# Fitting a helical minibinder to a tyrosine-bearing sheet

A tyrosine, flanked by a second tyrosine and several polar side chains, marks the strands that form this site. The target is a copper amine oxidase-like N-terminal domain-containing protein from Paenibacillus montanisoli, possibly just one domain of it, and the binder is a 63-residue minibinder. Nothing was measured in a lab: every structure and outcome was a computer prediction.

Target sequence: MFHGFIPFKVIRCVTKEKKMTKIRVTFLSICTLFLLCSTVNAERRIMLNVQNRVVEDAQLQPMMIDGTMFIPVRTFALLPDTQIIWNESSKTVTITHIKTNNQLTVVPRKGANTVNNYAQIINGRVYVLLRDTATKLHVGVDWNQRTGTVYVYRAEYMRKS

Starting binder: DELEELKRELKKINEKLLSEFRSFLKEKGFSEGEAQRLLVKFQSKLDNITYDIVEAFKKENGQ

Predicted starting complex, target first:
């Protein structure tokens, strides 16, 4: 029973349609606002996991810059057999896989942001493109959309055993 | 607080499951790369389950 009286079906139908039209327009407007709010919430905090361990250190957290994920270069030091050396005279960072001697050297710059594998200095820290850098280092990167978690890992056994 | 205790216990369970799964993959002769990739995917699923359990607990306790 959708209605309170039935004196003329025409009258009830007209009233019902006007109410439903108002309700549908209001509902669509509310849904549009929720979708816009959901888009703003896409800036939620990224959670970081390195070699199966949660990383809570704020100075090691990744960030999104223009839709691309950057990560502090120091975060790679949490991976097994990975060494990071800053060369003060050349202003470069070298990331080395100790067991294979595979190396990647990056030259961080201020203000530039359009080239793959770019390294930037942000708040005194060197940030690198996560996926491009990980690819060159043979480091795995996975993303969990539900939890907002990025997983960074090397295909070696965990050393803690 | 009961919520934080639940999270701590789920973390312990997940660590145990990861350790058991890692041992299984090693026993079955998976390469280190294949095993680590599977382990990360498994951990991601456990993180989803943890999220779901925590949300259910909040709803039942009016949080």
């Amino acid at each position: 029973m959708f209605h309170g009286f039935i004196p003329f079906k025409v009258i009830r139908c007209v009233t019902k349609e006007k109410k439903m039209t108002k309700i549908r327009v209001t509902f669509l407007s509310i849904c549009t606002l929720f979708l816009l709010c959901s888009t703003v919430n896409a800036e939620r905090r990224i959670m970081l996991n390195v070699q199966n361990r949660v990383v809570e250190d704020a100075q090691l957290q990744p960030m999104m810059i223009d839709g691309t994920m950057f990560i502090p270069v120091r975060t790679f030091a949490l991976l097994p057999d990975t060494q990071i050396i800053w060369n003060e005279s050349s202003k470069t960072v070298t990331i080395t896989h100790i067991k294979t001697n595979n190396q990647l050297t990056v030259v961080p710059r201020k203000g530039a942001n359009t080239v793959n594998n770019y390294a930037q200095i942000i708040n005194g820290r060197v940030y690198v493109l996560l996926r491009d850098t990980a690819t060159k280092l043979h480091v795995g990167v996975d993303w969990n959309q539900r939890t907002g978690t990025v997983y960074v890992y090397r295909a070696e056994y965990m050393r803690k055993s | 607080d009961e919520l934080e205790e639940l999270k701590r216990e789920l973390k312990k369970i997940n660590e145990k499951l990861l350790s058991e799964f890692r041992s299984f993959l090693k026993e079955k002769g998976f390469s280190e790369g294949e095993a680590q990739r599977l382990l990360v995917k498994f951990q991601s699923k456990l993180d989803n389950i943890t999220y779901d359990i925590v949300e259910a607990f909040k709803k039942e306790n009016g949080q």

The binder's second helix initially lay across the target's Tyr151 and Tyr153, with Val40 touching both. Each step was made on, and compared with, the best design so far, called the template. All substitutions are in the binder.

## 1. L18I, R37N and N48E

Leu18 had no steady target contact, Arg37 lay against the target's Tyr153, and Asn48 hydrogen-bonded to its Asn144 and touched Arg146. The trio was predicted to diminish binding. No reliable pose emerged, and no single substitution could be blamed.

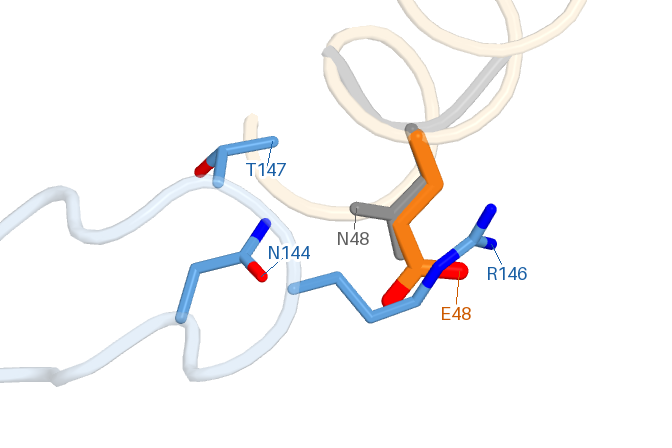
N48E overlaid on the earlier pose near target Asn144, Arg146 and Thr147, with the old side chain gray, the new one orange and target residues blue. Dashes in these pictures mark polar contacts in a single prediction; a bond that most other predictions lack is treated as absent in the text.

## 2. L39F, N48R and D52L

Binder Leu39 grazed the target's Asn52, while Asn48 touched target Arg146 and Asp52 formed a salt bridge with it. Predicted affinity fell. The pose was uncertain, but removing an acid and adding a positive charge beside that arginine plausibly replaced attraction with repulsion.

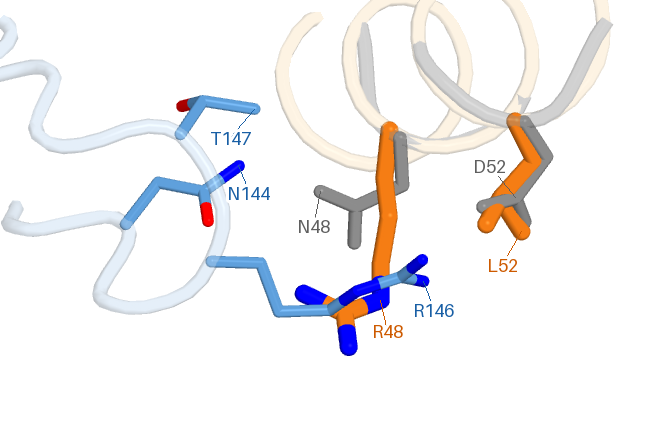
N48R and D52L overlaid on the earlier pose near target Asn144, Arg146 and Thr147.

## 3. R37N and Q43L

Arg37 rested on target Tyr153; Gln43 touched target Tyr151 and hydrogen-bonded to Asn52 and its backbone. This variant was a poorer predicted binder, with no dependable pose. Leucine's side chain cannot make glutamine's hydrogen bonds, though that loss was not separated from the other change.

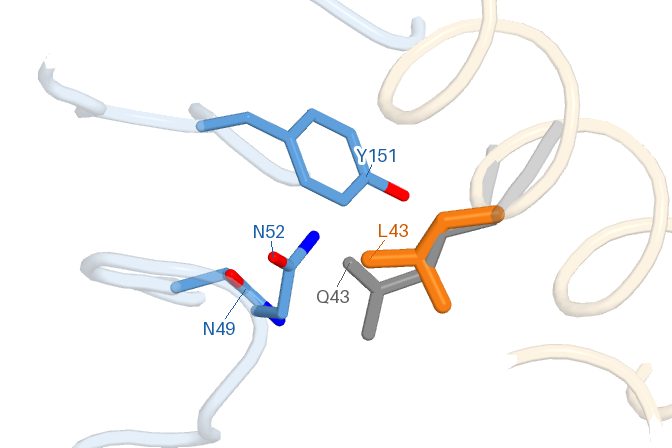
Q43L overlaid on the earlier pose near target Asn49, Asn52 and Tyr151.

## 4. K26D and N48R

Lys26 lacked a steady partner, whereas Asn48 sat against the target's Asn144 and Arg146. The pair was computed to be unfavorable. The model could not place the binder with confidence, but repulsion between the new arginine and target Arg146 was again a reasonable suspect.

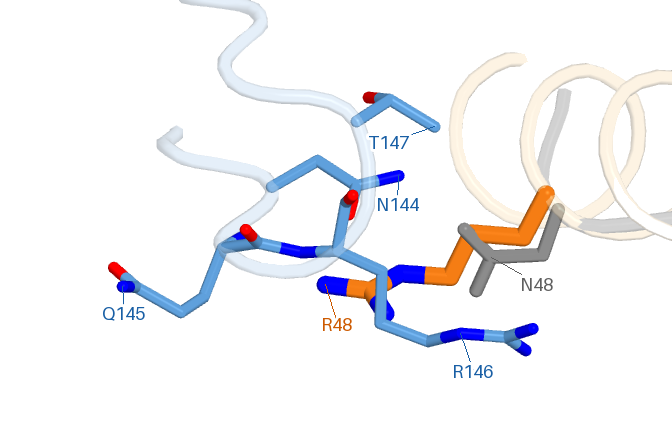
N48R overlaid on the earlier pose near target Asn144, Gln145, Arg146 and Thr147.

## 5. R22Q and Y51K

Arg22 brushed the target's Met158, and Tyr51 its Arg146 and Thr147. By the model, the variant was less likely to bind. Its pose was unresolved, and such faint original contacts explained little, although the lysine may have added unwelcome charge near Arg146.

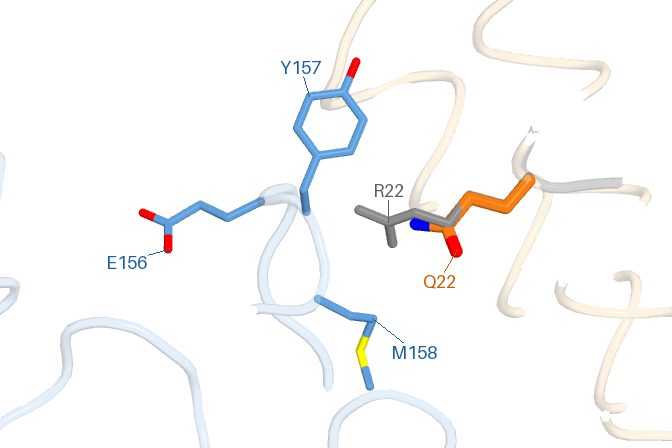
R22Q overlaid on the earlier pose near target Glu156, Tyr157 and Met158.

## 6. K26F, Q36R and Y51F

Gln36 hydrogen-bonded to target Asn52 and lay against Tyr153 and Ala155. Tyr51 skimmed target Arg146 and Thr147, and Lys26 had no regular contact. Predicted affinity dropped, and no trustworthy pose was found. Arginine may have been too long for position 36.

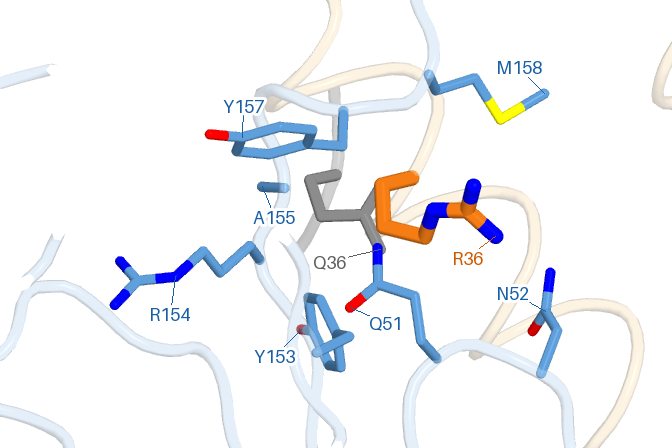
Q36R near target Asn52, Tyr153, Arg154 and Ala155.

## 7. Q36N, V40K and D47Q

Gln36 hydrogen-bonded to target Asn52, Val40 packed against Asp142 and both tyrosines, and Asp47 hydrogen-bonded to Tyr151. Changing all three was predicted to diminish binding. The arrangement was uncertain; burying a charged lysine in valine's place could have been costly, as could losing the acid beside Tyr151.

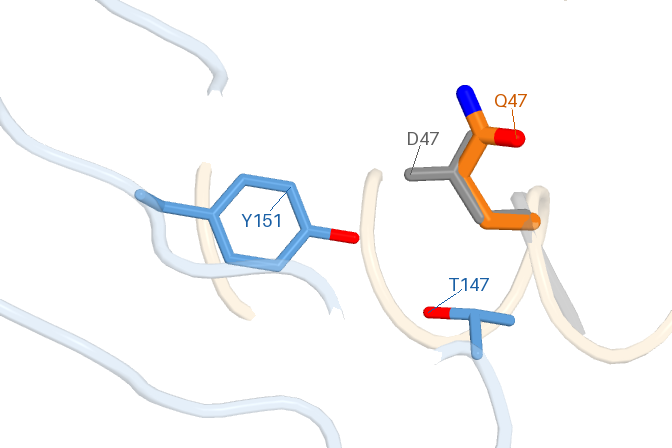
D47Q overlaid on the earlier pose near target Thr147 and Tyr151.

## 8. V40L, Q43N and N48Y

Val40 and Gln43 both touched target Tyr151, with Gln43 also hydrogen-bonding to Asn52, and Asn48 to Asn144. The result was a poorer predicted binder without a credible pose. Altered side-chain lengths may have spoiled the fit. The starting design remained the template.

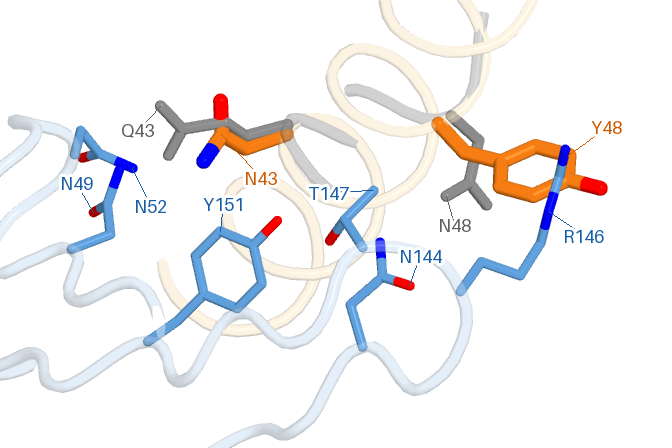
N48Y and Q43N overlaid on the earlier pose near target Asn52, Asn144, Arg146 and Tyr151.

## 9. E34T, Q43L and N48E

Glu34 had no steady contact. Gln43 engaged the target's Asn52 and Tyr151, and Asn48 its Asn144 and Arg146. Predicted affinity rose, and all three substitutions entered the template.

Glu48 kept the hydrogen bond to Asn144, reached Thr147 and formed a salt bridge with Arg146. Leu43 gave up the Asn52 hydrogen bonds but stayed against Tyr151, while Thr34 remained uninvolved. An acid facing an arginine and a nonpolar side chain on an aromatic ring plausibly helped. Yet N48E and Q43L had each appeared in a losing variant, both times with R37N, so their value may have depended on context.

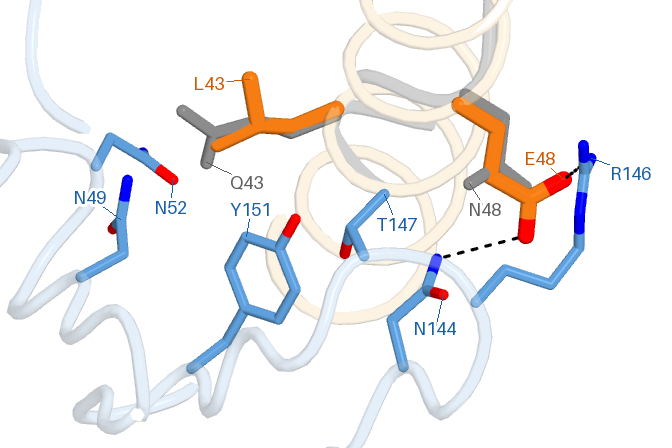
N48E and Q43L near target Asn52, Asn144, Arg146 and Tyr151.

## 10. R22E

In the new template, Arg22 packed against the target's Met158 and Arg159 and hydrogen-bonded to the latter's backbone. Reversing its charge was computed to be unfavorable. Glu22 only grazed Met158 and Ser161, suggesting that arginine's reach and hydrogen-bond donors mattered.

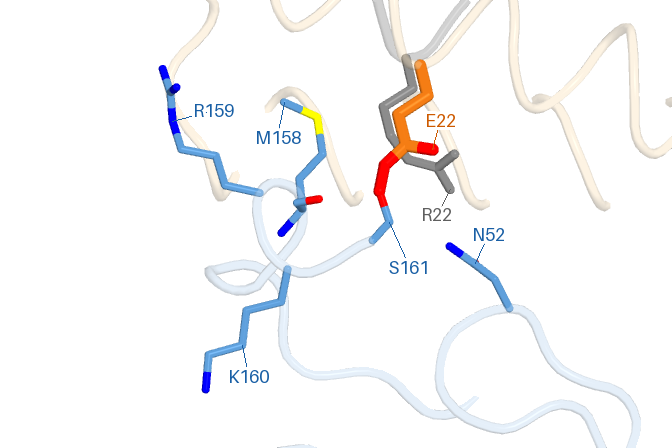
R22E near target Met158, Arg159 and Ser161.

## 11. G33S and S44T

Gly33 made a backbone-to-backbone hydrogen bond with target Ala155. Ser44 touched target Tyr151 and bonded to Asn144 through both side chain and backbone. Predicted affinity fell sharply, leaving no reliable pose. Both substitutions added bulk where the chains came close, and either may have pushed them apart.

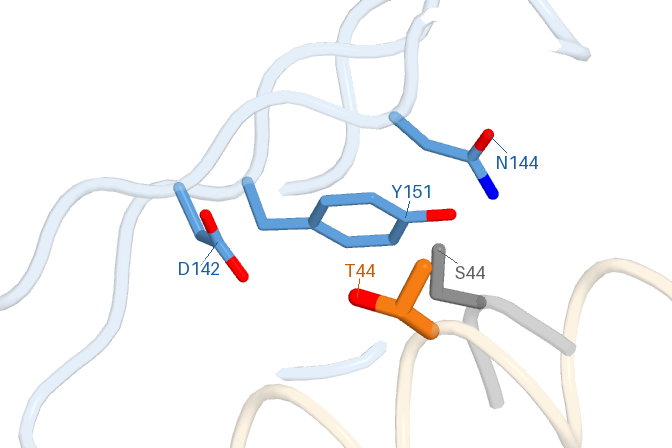
S44T near target Asp142, Asn144 and Tyr151.

## 12. R37N and Y51F

Arg37 now only skimmed target Tyr153 and Ala155, and Tyr51 brushed Thr147. The pair was predicted to boost binding and was carried forward.

Asn37 lay lightly against target Gly140, and Phe51 against Arg146. The pose shifted: binder Arg22 gained a hydrogen bond to Tyr153, Leu39 packed on that ring as Gln36 left it, and Val40 reached Gly140. Since both substitutions had featured in earlier losses, the benefit probably came from this reseating in the new template.

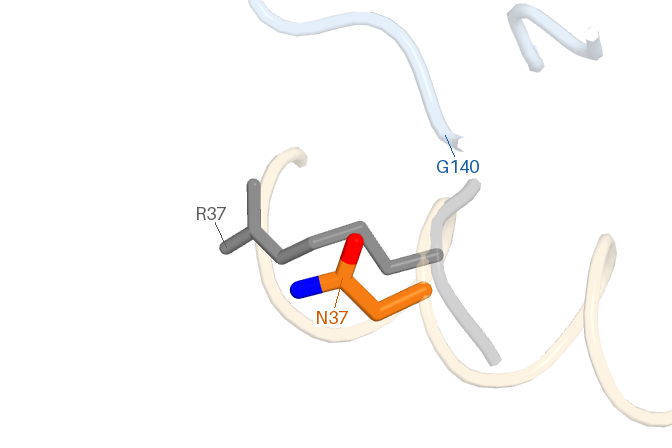
R37N near target Gly140, with the old binder overlaid on the new pose.

## 13. L18I

Leu18, in the first helix, had come to rest against target Asn52. With isoleucine there, the design was a better predicted binder and became the template. Ile18 only brushed Asn52 and Tyr153, so contacts did not explain the gain. The same substitution had been part of the losing first step.

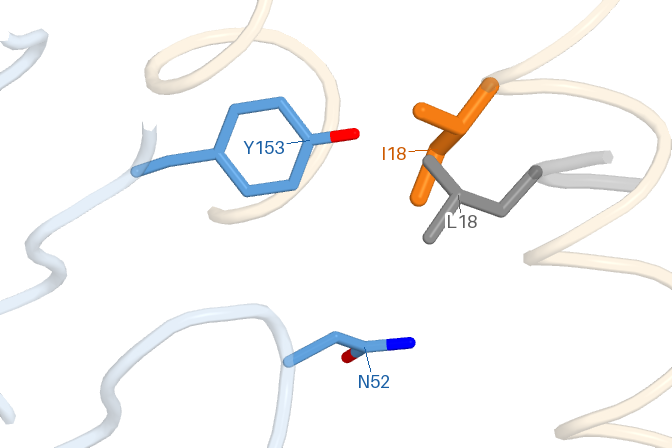
L18I near target Asn52 and Tyr153.

## 14. L43W

Leu43 was nestled against the target's Asn52, Tyr151 and Tyr153. Tryptophan made the design far less likely to bind, by the model. No convincing pose remained, probably because the double ring was too large for the space.

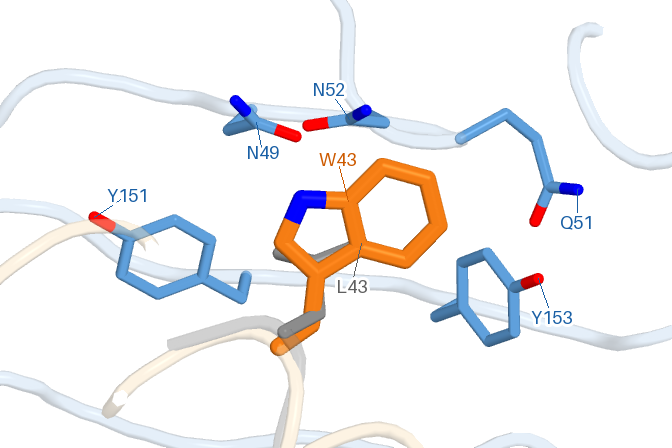
L43W overlaid on the earlier pose near target Asn52, Tyr151 and Tyr153.

## 15. K11R and Q36H

Binder Lys11 had no steady contact. Gln36 touched target His138, Arg154 and Ala155, hydrogen-bonding to the alanine's backbone. The pair was computed to be strongly unfavorable. With the pose in doubt, one possible cause was a rigid histidine ring crowding the space that flexible glutamine had occupied.

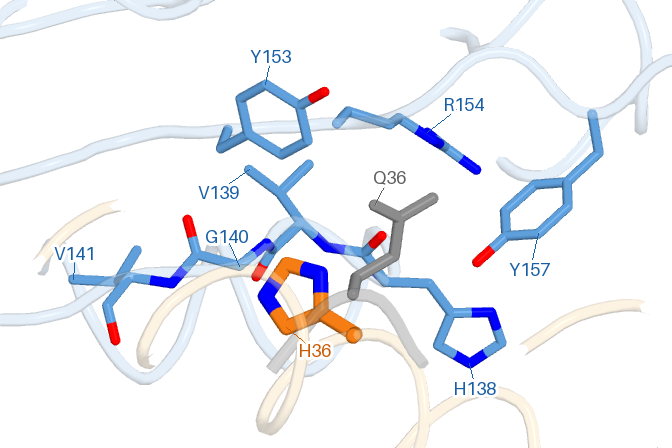
Q36H overlaid on the earlier pose near target His138, Tyr153 and Arg154.

## 16. Q36A and T50S

Gln36 still lay among target His138, Arg154 and Ala155, while Thr50 had no regular partner. Predicted affinity rose, and both substitutions were kept.

Ala36 packed against target Val139, and Ser50 stayed clear of the interface. Binder Leu39 gained contact with Ala155 and Val40 with Val152, although Leu43 lost Tyr153. A small side chain may have let the helix settle closer, consistent with the losses involving arginine, asparagine and histidine here, though Q36A was not tested alone.

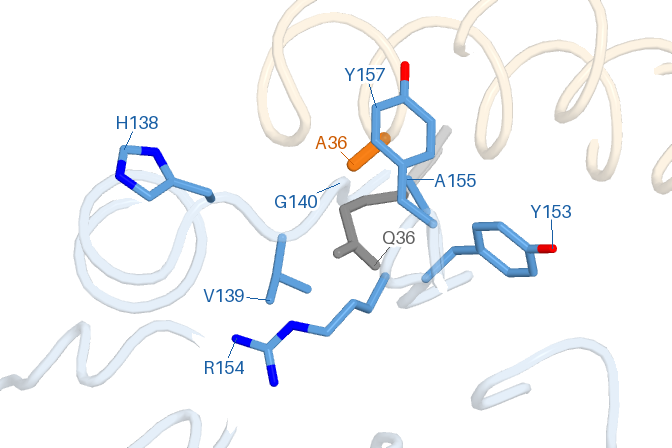
Q36A near target His138, Val139, Arg154 and Ala155.

## 17. N61Y

Asn61, near the binder's C-terminus, made no steady target contact. Predicted affinity was essentially unchanged, and the template stood. The pose shifted, but Tyr61 found no lasting partner either.

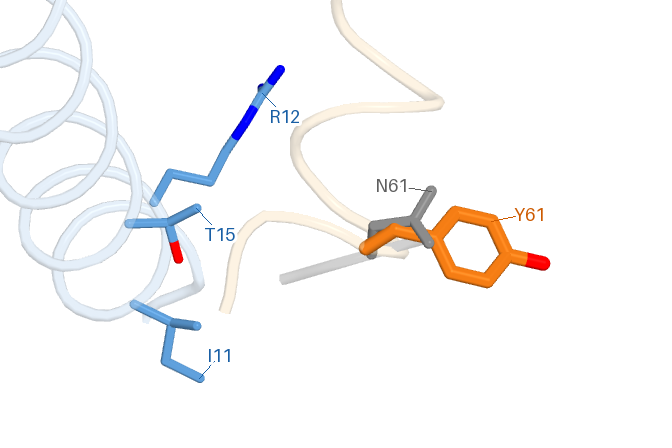
N61Y with target Ile11, Arg12 and Thr15.

## 18. E9A, E32I and A36G

Glu9 had no steady contact, Glu32 formed a salt bridge with target Arg154, and Ala36 touched Val139. These substitutions were predicted to diminish binding greatly.

Neither Ala9 nor Ile32 engaged the target, and Gly36 merely grazed Gly140 and Ala155. In the shifted pose, binder Asn37 bonded to the Val141 backbone and Leu43 regained Tyr153, but Arg22 and Leu39 lost Tyr153 and Lys26 lost its packing on Tyr157. The missing salt bridge and glycine's tendency to loosen helices may both have contributed.

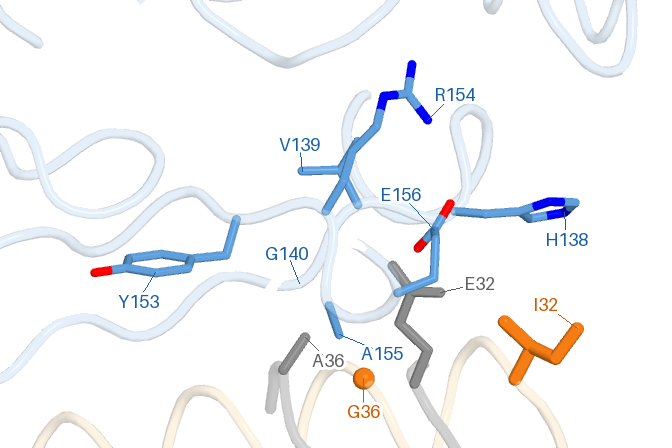
A36G and E32I near target Val139, Gly140, Arg154 and Ala155.

## 19. E9D, K26E and L39F

Glu9 remained without a partner. Lys26 lay along target Tyr157 and hydrogen-bonded to its backbone, and Leu39 packed on Tyr153 and Ala155. The variant was less likely to bind, by the model, and was dropped.

Asp9 made no steady contact, Glu26 kept the packing but lost the hydrogen bond, and Phe39 held only Tyr153. The pose moved, taking binder Leu43 off Tyr151. Losing lysine's donor group and enlarging position 39 could each have hurt.

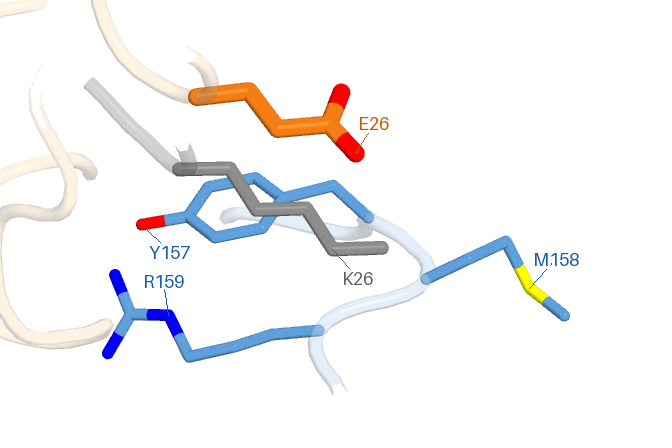
K26E near target Tyr157, Met158 and Arg159.

## What the target wants

The best design came from step 16 and carried L18I, E34T, Q36A, R37N, Q43L, N48E, T50S and Y51F. It was a far better predicted binder than the start, with a confidently modelled interface.

Final binder: DELEELKRELKKINEKLISEFRSFLKEKGFSEGTAANLLVKFLSKLDEISFDIVEAFKKENGQ

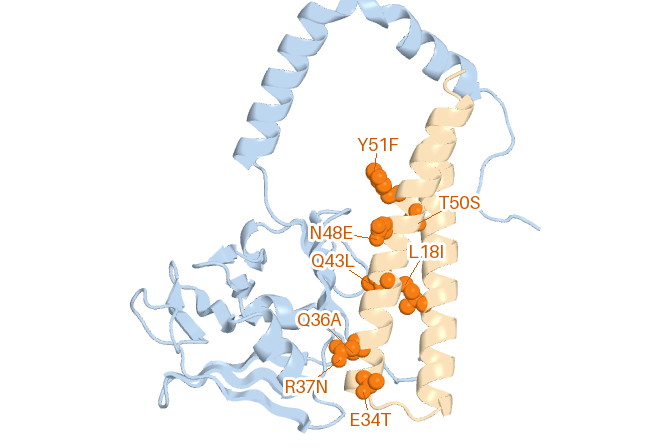
The whole final complex, with the target pale blue, the binder pale orange and side chains that differ from the start as orange spheres.

The predictions favored a compact, nonpolar helix face over the target's Tyr151 and Tyr153, supplied by binder Leu39, Val40 and Leu43. They also favored small side chains where the helix came close: Ala36 against target Val139, and Ser44 hydrogen-bonding to Asp142 and Asn144.

Around that core, the favored design matched charges. Binder Glu48 and Asp52 paired with target Arg146, Glu32 with Arg154, and Lys41 with Asp142, while Asp47 hydrogen-bonded to Tyr151. From the first helix, long hydrogen-bond donors reached across: Arg22 to Tyr153, Lys26 to the Tyr157 backbone and Lys11 to the Asn52 backbone.

The predictions argued most directly against tryptophan at binder position 43 and glutamate at 22. With less certainty, because these changes came in groups, they disfavored positive charge near target Arg146, extra bulk at binder positions 39, 40 and 44, loss of the acid at 32, an acid at 26, and either a large side chain or glycine at 36.